# Nanobody variants against a YdhG-like domain-containing protein

The target, a YdhG-like domain-containing protein: MEKMTVDEFVEAKVLTEYQPVVAMIRDLMKECAPDAEEVISYGLPAYRGNHLLAVISPTKKHITLAFARGVEFEDEYGLLQGVGKVSKHVKIKSLDTANEEALRYYINQALEFDAK

The starting nanobody (VHH): QVQLVESGGGLVQPGGSLRLSCAASGFTFSEYFMNWVRQPPGKGLEWVSDIGDDVGPTTYADSVEGRFTIIRDNDKKMVYLQMTSLKTEDTAVYYCARGDGGTVDGIYIFVPDYEGQGTQVTVSS

A model of the two together, with the target as the first chain:
């Protein structure tokens, strides 16, 4: 598969109704993790610090934001899902239902563990 | 510190065989899924194979199934990739990766937390 940018991925692979959700996540990542590299990794938009921080996975019903170290996070908002050994994810169905405060909270923890 | 160090790459002819090794340190090795991933020239990273914690099951990308075998040795803290019937499209830097993937609403997402520095495999006449 040819290498593509995240902009190209969004245009080609994200349903129009969910493109604003991806834009919101990308803005939060720029705000919280300005030094993280935004790339396509394993076929999906990803954010890399010293290691992989997070991955954006679009579906037909929502946008998944997966955190590589998510099992280690404190989960005061109760939004983390998944049974993986290392990762957990949050599902975002719309801008109206997105909890941006919670997303910032999780992104900042990803940065904390990445710095260790 | 978690460290993953790959070795065993090289130049091989189409149809040939090669065995990659990954030495792991800095964590309780048997408790983690281990993976091989690769980056073909000019392309993004792609997942190749995983092996579950302890002696768990193996899975493979469609493009390598039947040709590649992932093996782990928990006593030596090693992961191997036995490659056979190599094709030119298998040319890539191969990385060992710690972590898991999963299916979320029918879509597989691979989110490793650590990756090694890689070993080059070149399949060419």
């Amino acid at each position: 598969m040819e290498k593509m940018t995240v902009d190209e991925f969004v245009e080609a692979k994200v349903l129009t109704e969910y493109q604003p959700v991806v834009a919101m996540i990308r803005d939060l990542m720029k705000e919280c993790a300005p030094d993280a590299e935004e790339v396509i990794s394993y076929g999906l938009p990803a954010y890399r610090g010293n290691h992989l921080l997070a991955v954006i996975s679009p579906t037909k019903k929502h946008i998944t934001l997966a955190f590589a170290r998510g099992v280690e996070f404190e989960d005061e908002y109760g939004l983390l899902q998944g049974v993986g050994k290392v990762s957990k994810h949050v599902k975002i169905k719309s801008l109206d239902t997105a909890n941006e405060e919670a997303l910032r909270y999780y992104i900042n923890q990803a940065l904390e563990f990445d710095a260790k | 510190q978690v460290q993953l160090v790959e070795s065993g790459g090289g130049l091989v002819q189409p149809g040939g065989s090669l065995r990659l090794s990954c030495a792991a340190s800095g964590f309780t090795f048997s408790e983690y899924f281990m993976n091989w991933v690769r980056q073909p020239p000019g392309k993004g990273l792609e997942w190749v194979s995983d092996i579950g914690d302890d002696v768990g099951p193996t899975t493979y990308a469609d493009s390598v199934e039947g040709r590649f075998t992932i093996i782990r040795d928990n006593d030596k803290k090693m992961v191997y990739l036995q490659m056979t019937s190599l094709k030119t499209e298998d040319t890539a830097v191969y990385y060992c990766a710690r972590g898991d993937g999963g299916t979320v609403d029918g879509i597989y997402i691979f989110v490793p937390d650590y990756e090694g520095q890689g070993t080059q495999v070149t399949v060419s006449s």

The site spans several target strands and their neighboring loops. Target Val55, Ala66 and Ala68 form a nonpolar patch, His62, Thr64, His89 and Lys91 a more polar one, and Tyr42 meets the binder's framework. Most of the binder's contacts come from the stretch between Asp100 and Glu115. Numbering is sequential along each chain and follows no antibody scheme, and every substitution is in the binder. All structures and binding effects here are predictions, not measurements.

## The nonpolar patch and flanking loops

Trial 1 makes p.Val111Gly in the starting design, and the variant ranks far lower. Binder Val111 rests against target Val55, Ala68 and Ser87, whereas the glycine variant cannot be placed reliably. Removing the side chain probably leaves a gap and loosens the backbone.

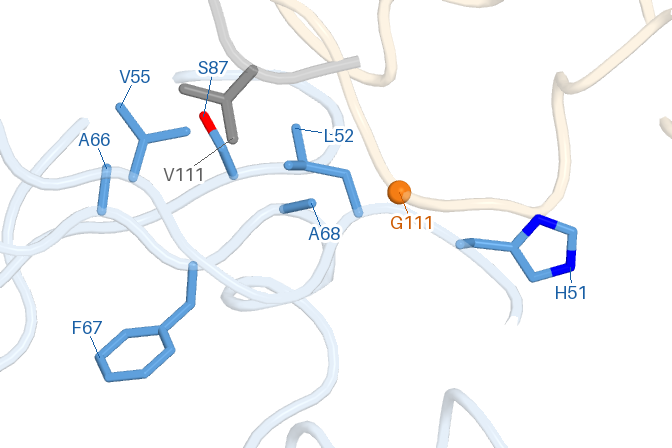
Close-up of p.Val111Gly laid onto the earlier pose, with the old side chain gray, the new orange, and target residues, including Val55, Ala68 and Ser87, blue. In every panel, a dashed line is a polar contact in that particular model; only those that persist from model to model count as bonds in the text.

Trial 2, p.Tyr114His, is strongly disfavored by the calculation. Binder Tyr114 lies against target His51 and hydrogen-bonds to target Arg69. No dependable complex emerges with histidine, whose shorter side chain may be unable to serve both partners.

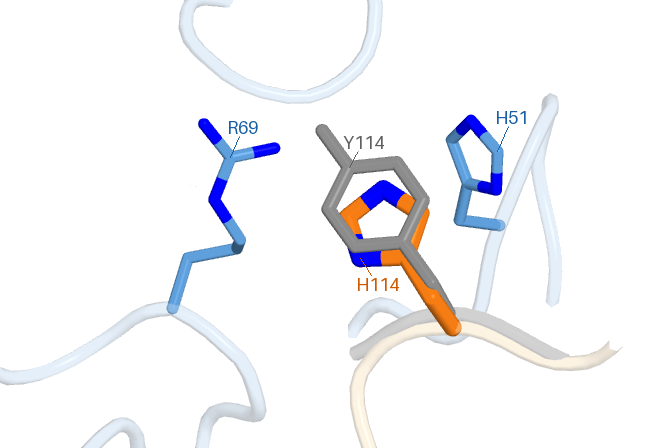
Overlay of p.Tyr114His on the earlier pose, with target His51 and Arg69.

Trial 3 combines p.Asp100Gly/p.Asp113Thr/p.Tyr114Asp and ranks far lower. The original residues engage the target's Gly84 to Val86 loop, along with its His51, Ala68 and Arg69. The variant's placement is uncertain, and the loss cannot be assigned to one substitution. The starting design remains the running best.

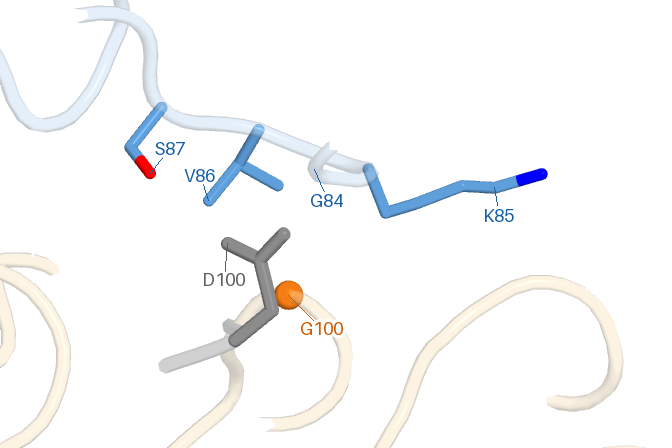
Overlay of p.Asp100Gly on the earlier pose, with target Gly84, Lys85, Val86 and Ser87.

## The polar patch, target Tyr42 and the Lys85 loop

Trial 4 introduces p.Val104Asp, which ranks far higher and becomes the running best. Valine touches target His89; aspartate instead hydrogen-bonds to target His62 and Thr64 and forms a salt bridge with target Lys91. A carboxylate appears to suit this cluster of hydrogen-bond donors and positive charge. Binder Asp105 trades its hydrogen bond to target His62 for a salt bridge with target Lys61, and binder Glu31 loses a backbone hydrogen bond to target Lys85.

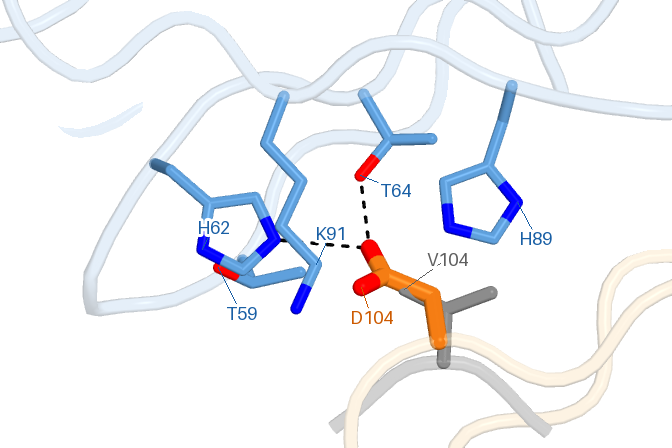
Close-up of p.Val104Asp with target His62, Thr64, His89 and Lys91.

With p.Gly52Ser/p.Thr103Lys/p.Phe110Leu, trial 5 is much less likely to bind than the running best, by the model. Binder Phe110 leans on target Tyr42, while binder Thr103 only grazes target His89 and binder Gly52 has no lasting contact. Losing the aromatic ring is a plausible cause, but that change is not isolated and the predicted complex is unreliable.

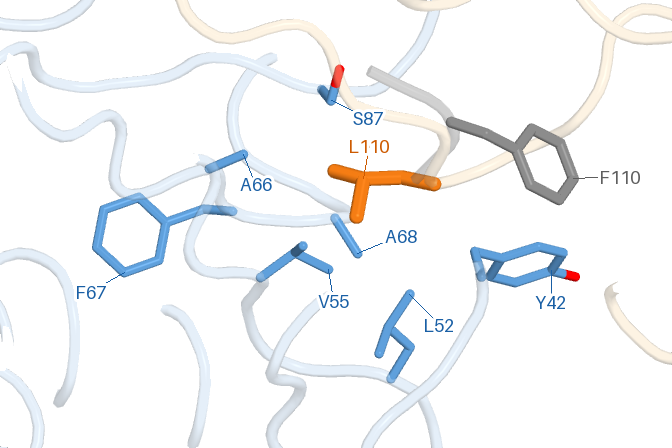
Close-up of p.Phe110Leu with target residues including Tyr42, Leu52 and Val55.

The calculation strongly disfavors trial 6, p.Gly99Trp/p.Asp100Tyr/p.Asp104Met. Methionine cannot reproduce binder Asp104's salt bridge, and bulky rings arrive by the target's Lys85 loop, whose backbone hydrogen-bonds to binder Asp100. Either lost polar pairing or crowding could explain why no convincing binding mode appears.

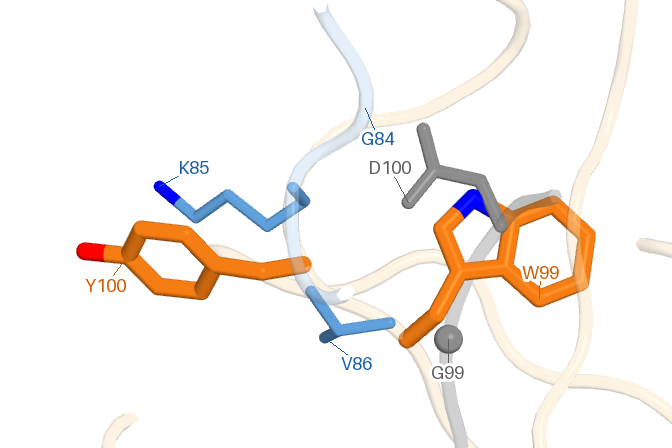
Overlay of p.Gly99Trp/p.Asp100Tyr on the earlier pose, with target Gly84, Lys85 and Val86.

Trial 7, p.Glu31Asp/p.Phe110Leu/p.Pro112Leu, ranks far lower. In the running best, Glu31 forms a salt bridge with target Lys85, Phe110 meets target Tyr42, and Pro112 covers target Tyr42 and Leu52. The variant has no trustworthy placement. A shorter acid, a missing aromatic ring and a freer backbone could each contribute.

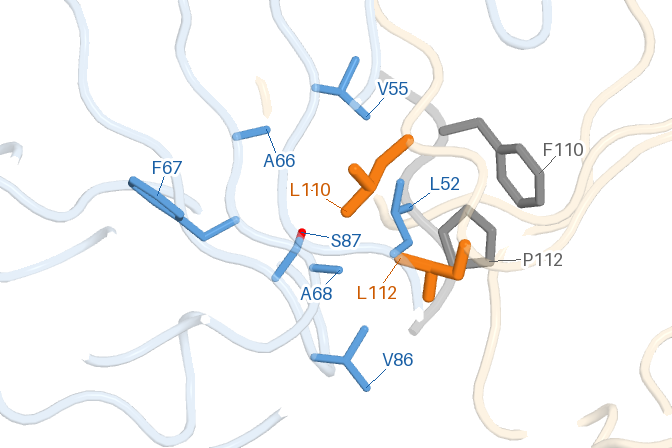
Close-up of p.Phe110Leu/p.Pro112Leu with target residues including Leu52, Val55 and Ala68.

Trial 8 makes p.Gly102Phe, which is strongly favored by the calculation and joins Asp104 in the running best. Glycine has no steady partner, whereas the phenyl ring lies across target Thr64, Ala66 and His89, probably filling unused space between the polar and nonpolar patches. Binder Val111 gains contact with target Ala66 and binder Asp105 with target Thr59, while binder Ile109 leaves target Thr64.

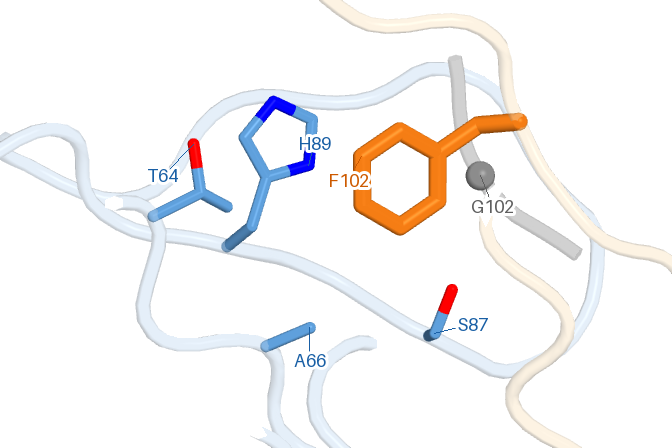
Close-up of p.Gly102Phe with target Thr64, Ala66, Ser87 and His89.

In trial 9, p.Gly99Asp/p.Phe102Tyr/p.Asp105Glu ranks far lower. It puts a charge near target Val86, adds a hydroxyl to the ring over target Ala66, and lengthens the acid paired with target Lys61. Burying polar groups may be costly, but without a reliable structure the cause stays open.

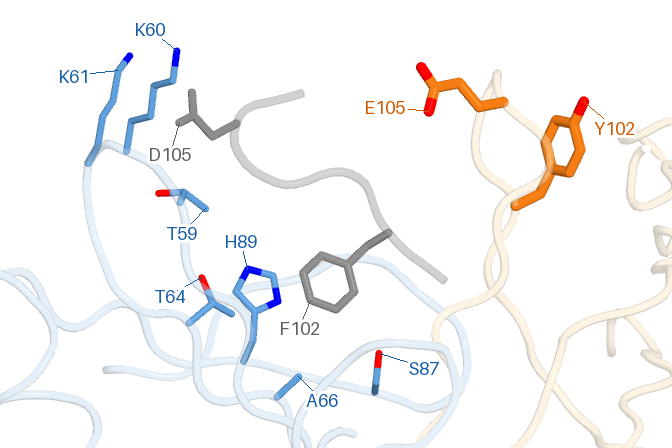
Overlay of p.Phe102Tyr/p.Asp105Glu on the earlier pose, with target residues including Thr59, Lys61, Ala66 and His89.

Trial 10 carries p.Gly99Val alone and is much less likely to bind, by the model. Binder Gly99 only brushes target Val86, yet the valine variant cannot be positioned with confidence. The position may lack room for a side chain, or need a backbone shape that glycine adopts most easily.

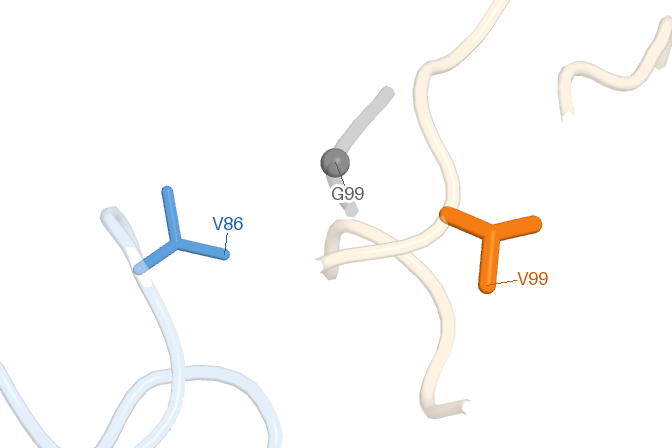
Close-up of p.Gly99Val with target Val86.

## The nonpolar patch and the binder's outlying positions

Trial 11, p.Val111Leu, ranks lower. Leucine keeps valine's contacts with target Val55, Ala66, Ala68 and Ser87 and also reaches target Phe67, but binder Pro112 loses target Leu52. Together with the glycine result, this suggests a space sized for valine, where extra bulk displaces a neighbor.

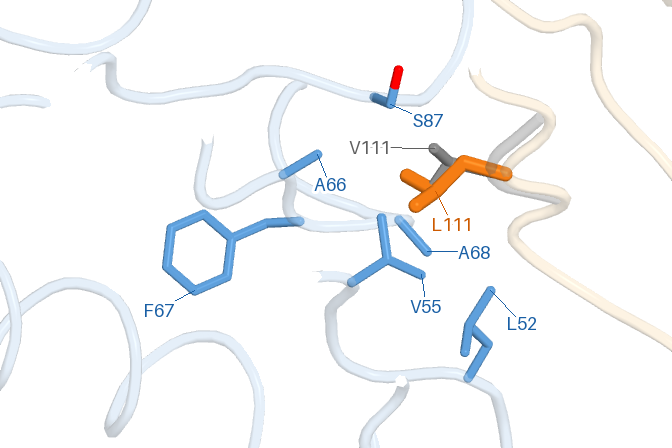
Close-up of p.Val111Leu with target residues including Leu52, Val55, Ala66 and Phe67.

Trial 12 makes p.Val55Gly in the binder's CDR2 and ranks about the same. Neither residue holds a contact with the target, which fits the lack of effect. The running best is unchanged.

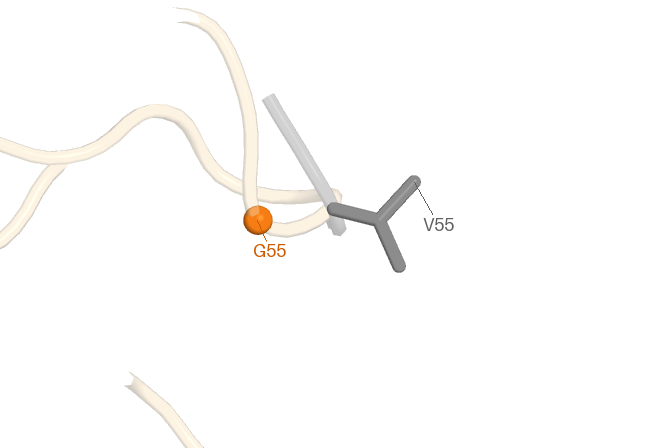
Close-up of p.Val55Gly, with no target residue near enough to draw.

Trial 13, p.Phe33Val/p.Val55Gly/p.Gly101Arg, ranks higher, and all three substitutions enter the running best. None of these positions steadily touches the target before or after. Binder Asp105 stops resting on target Lys61, and binder Ile107 on target Thr59, so the contacts do not explain the gain. Since p.Val55Gly alone is neutral, the benefit presumably involves one or both of the others.

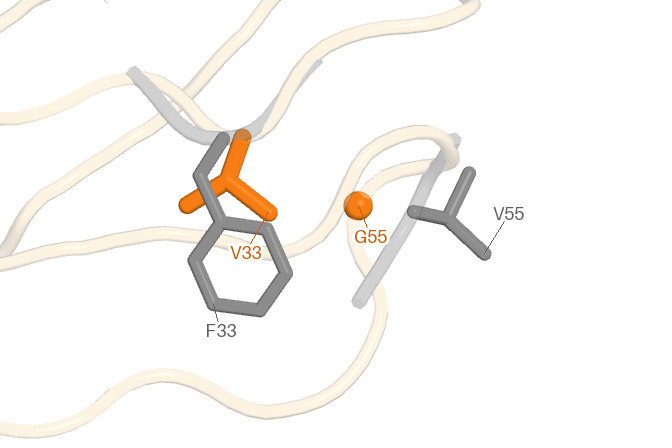
Close-up of p.Phe33Val/p.Val55Gly, with no target residue in drawing range.

## From the polar patch to the rim and target Tyr42

Trial 14 brings p.Asp104Tyr/p.Asp105Tyr/p.Phe110Met and is strongly disfavored by the calculation. Binder Tyr104 hydrogen-bonds to target His89 and Lys91, but gives up aspartate's salt bridge and its hydrogen bonds to target His62 and Thr64. Binder Tyr105 keeps target Thr59 and adds target His62, and binder Met110 still meets target Tyr42. Although binder Asp100 gains hydrogen bonds to the target backbone, binder Phe102 loses target Ala66 and His89, and binder Val111 loses target Val55. The new contacts apparently do not repay the lost charge pairing and central packing.

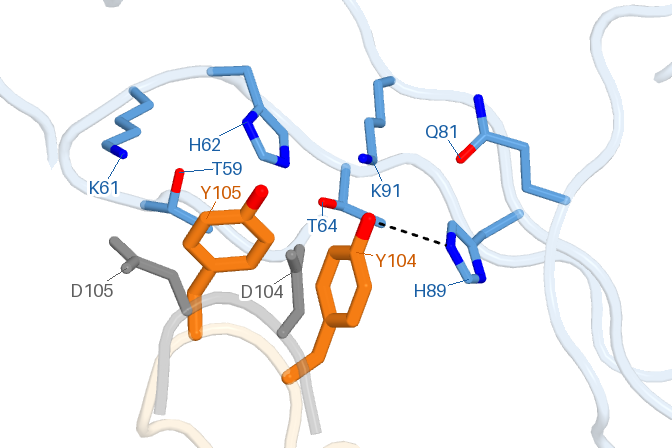
Close-up of p.Asp104Tyr/p.Asp105Tyr with target residues including Thr59, His62, His89 and Lys91.

In trial 15, p.Phe102His/p.Asp105Ser/p.Val111Trp ranks far lower. Binder Phe102 and Val111 share target Ala66, and binder Asp105 touches target Thr59; the variant yields no dependable arrangement. Tryptophan may overfill a space where leucine is already disfavored, though the other substitutions could also matter.

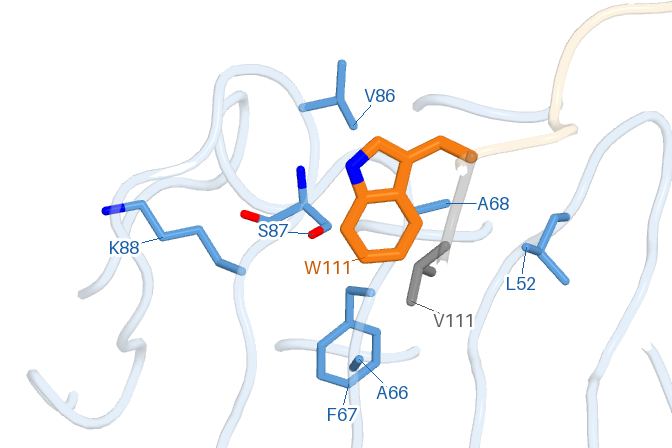
Overlay of p.Val111Trp on the earlier pose, with target residues including Leu52, Ala66, Ala68 and Ser87.

Trial 16, p.Gly52Ser/p.Pro57Thr/p.Thr103Glu, leaves the ranking essentially unchanged and is not carried forward. Old and new residues alike lack stable target contacts, though binder Asp105 settles against target Lys61 again. The tolerance of serine here suggests that the loss in trial 5 owes more to p.Thr103Lys or p.Phe110Leu.

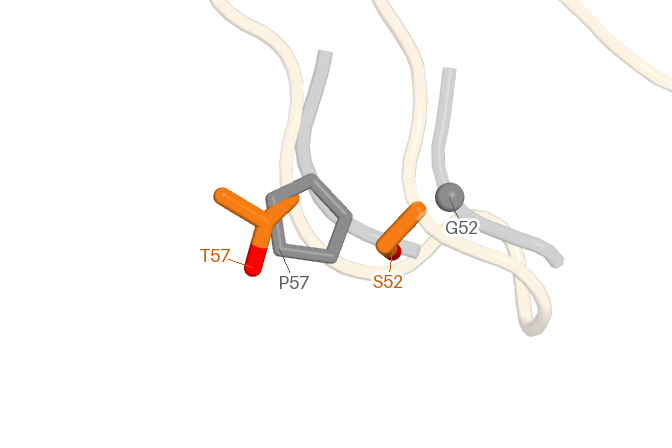
Close-up of p.Gly52Ser/p.Pro57Thr, with no target residue close enough to show.

The calculation is largely indifferent to trial 17, p.Asp100Ser, and the running best stands. Aspartate hydrogen-bonds to the backbone of target Lys85, while serine has no persistent partner. That bond seems to add little, perhaps because water can replace it.

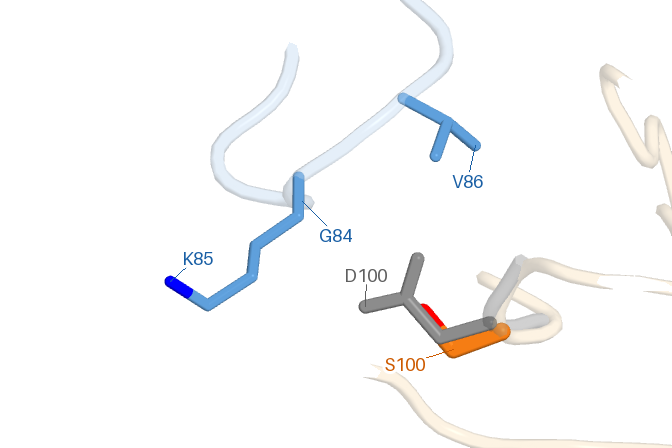
Close-up of p.Asp100Ser with target Gly84, Lys85 and Val86.

Trial 18 makes p.Phe110Tyr and is less likely to bind, by the model. Both rings contact target Tyr42. With tyrosine, however, binder Phe102 loses target Ala66 and binder Val111 loses target Val55 and Ala66, while binder Asp100 gains hydrogen bonds to target Val86 and Ser87. The hydroxyl may shift this stretch of the binder, exchanging nonpolar packing for less valuable polar contacts.

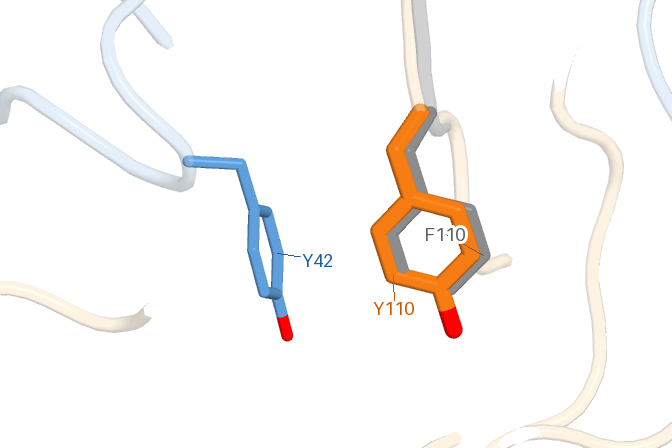
Close-up of p.Phe110Tyr with target Tyr42.

## The whole interface

The best design overall comes from trial 13 and carries p.Phe33Val/p.Val55Gly/p.Gly101Arg/p.Gly102Phe/p.Val104Asp. It ranks far higher than the start, and its interface is predicted with confidence.

Its sequence: QVQLVESGGGLVQPGGSLRLSCAASGFTFSEYVMNWVRQPPGKGLEWVSDIGDDGGPTTYADSVEGRFTIIRDNDKKMVYLQMTSLKTEDTAVYYCARGDRFTDDGIYIFVPDYEGQGTQVTVSS

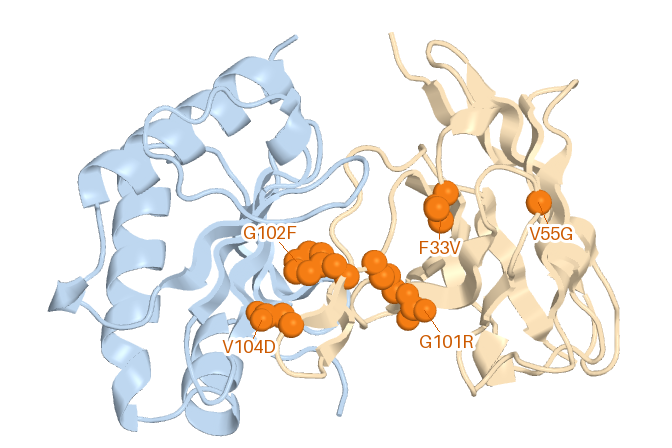
The final complex, with the target pale blue, the binder pale orange, and side chains that differ from the start as orange spheres.

Against this target, the predictions favor aspartate at binder position 104, facing target His62, Thor64 and Lys91, and phenylalanine at 102, over target Ala66 and His89. They favor a compact valine at 111 on the nonpolar patch, phenylalanine at 110 beside target Tyr42, tyrosine at 114 against target His51 and Arg69, and glycine at 99. Binder Val37, Leu45, Pro112 and Glu115 also surround target Tyr42, and Glu115 pairs with target Arg48, though no trial isolates their contributions.

Binder positions 52, 55, 57 and 103 can accept some change, as can 100 with serine. The predictions argue against shrinking or enlarging binder Val111, adding a side chain at 99, adding a hydroxyl at 110, or shortening Tyr114. They also disfavor variants that gain hydrogen bonds at the target's Lys85 loop while loosening the packing on its Val55 and Ala66.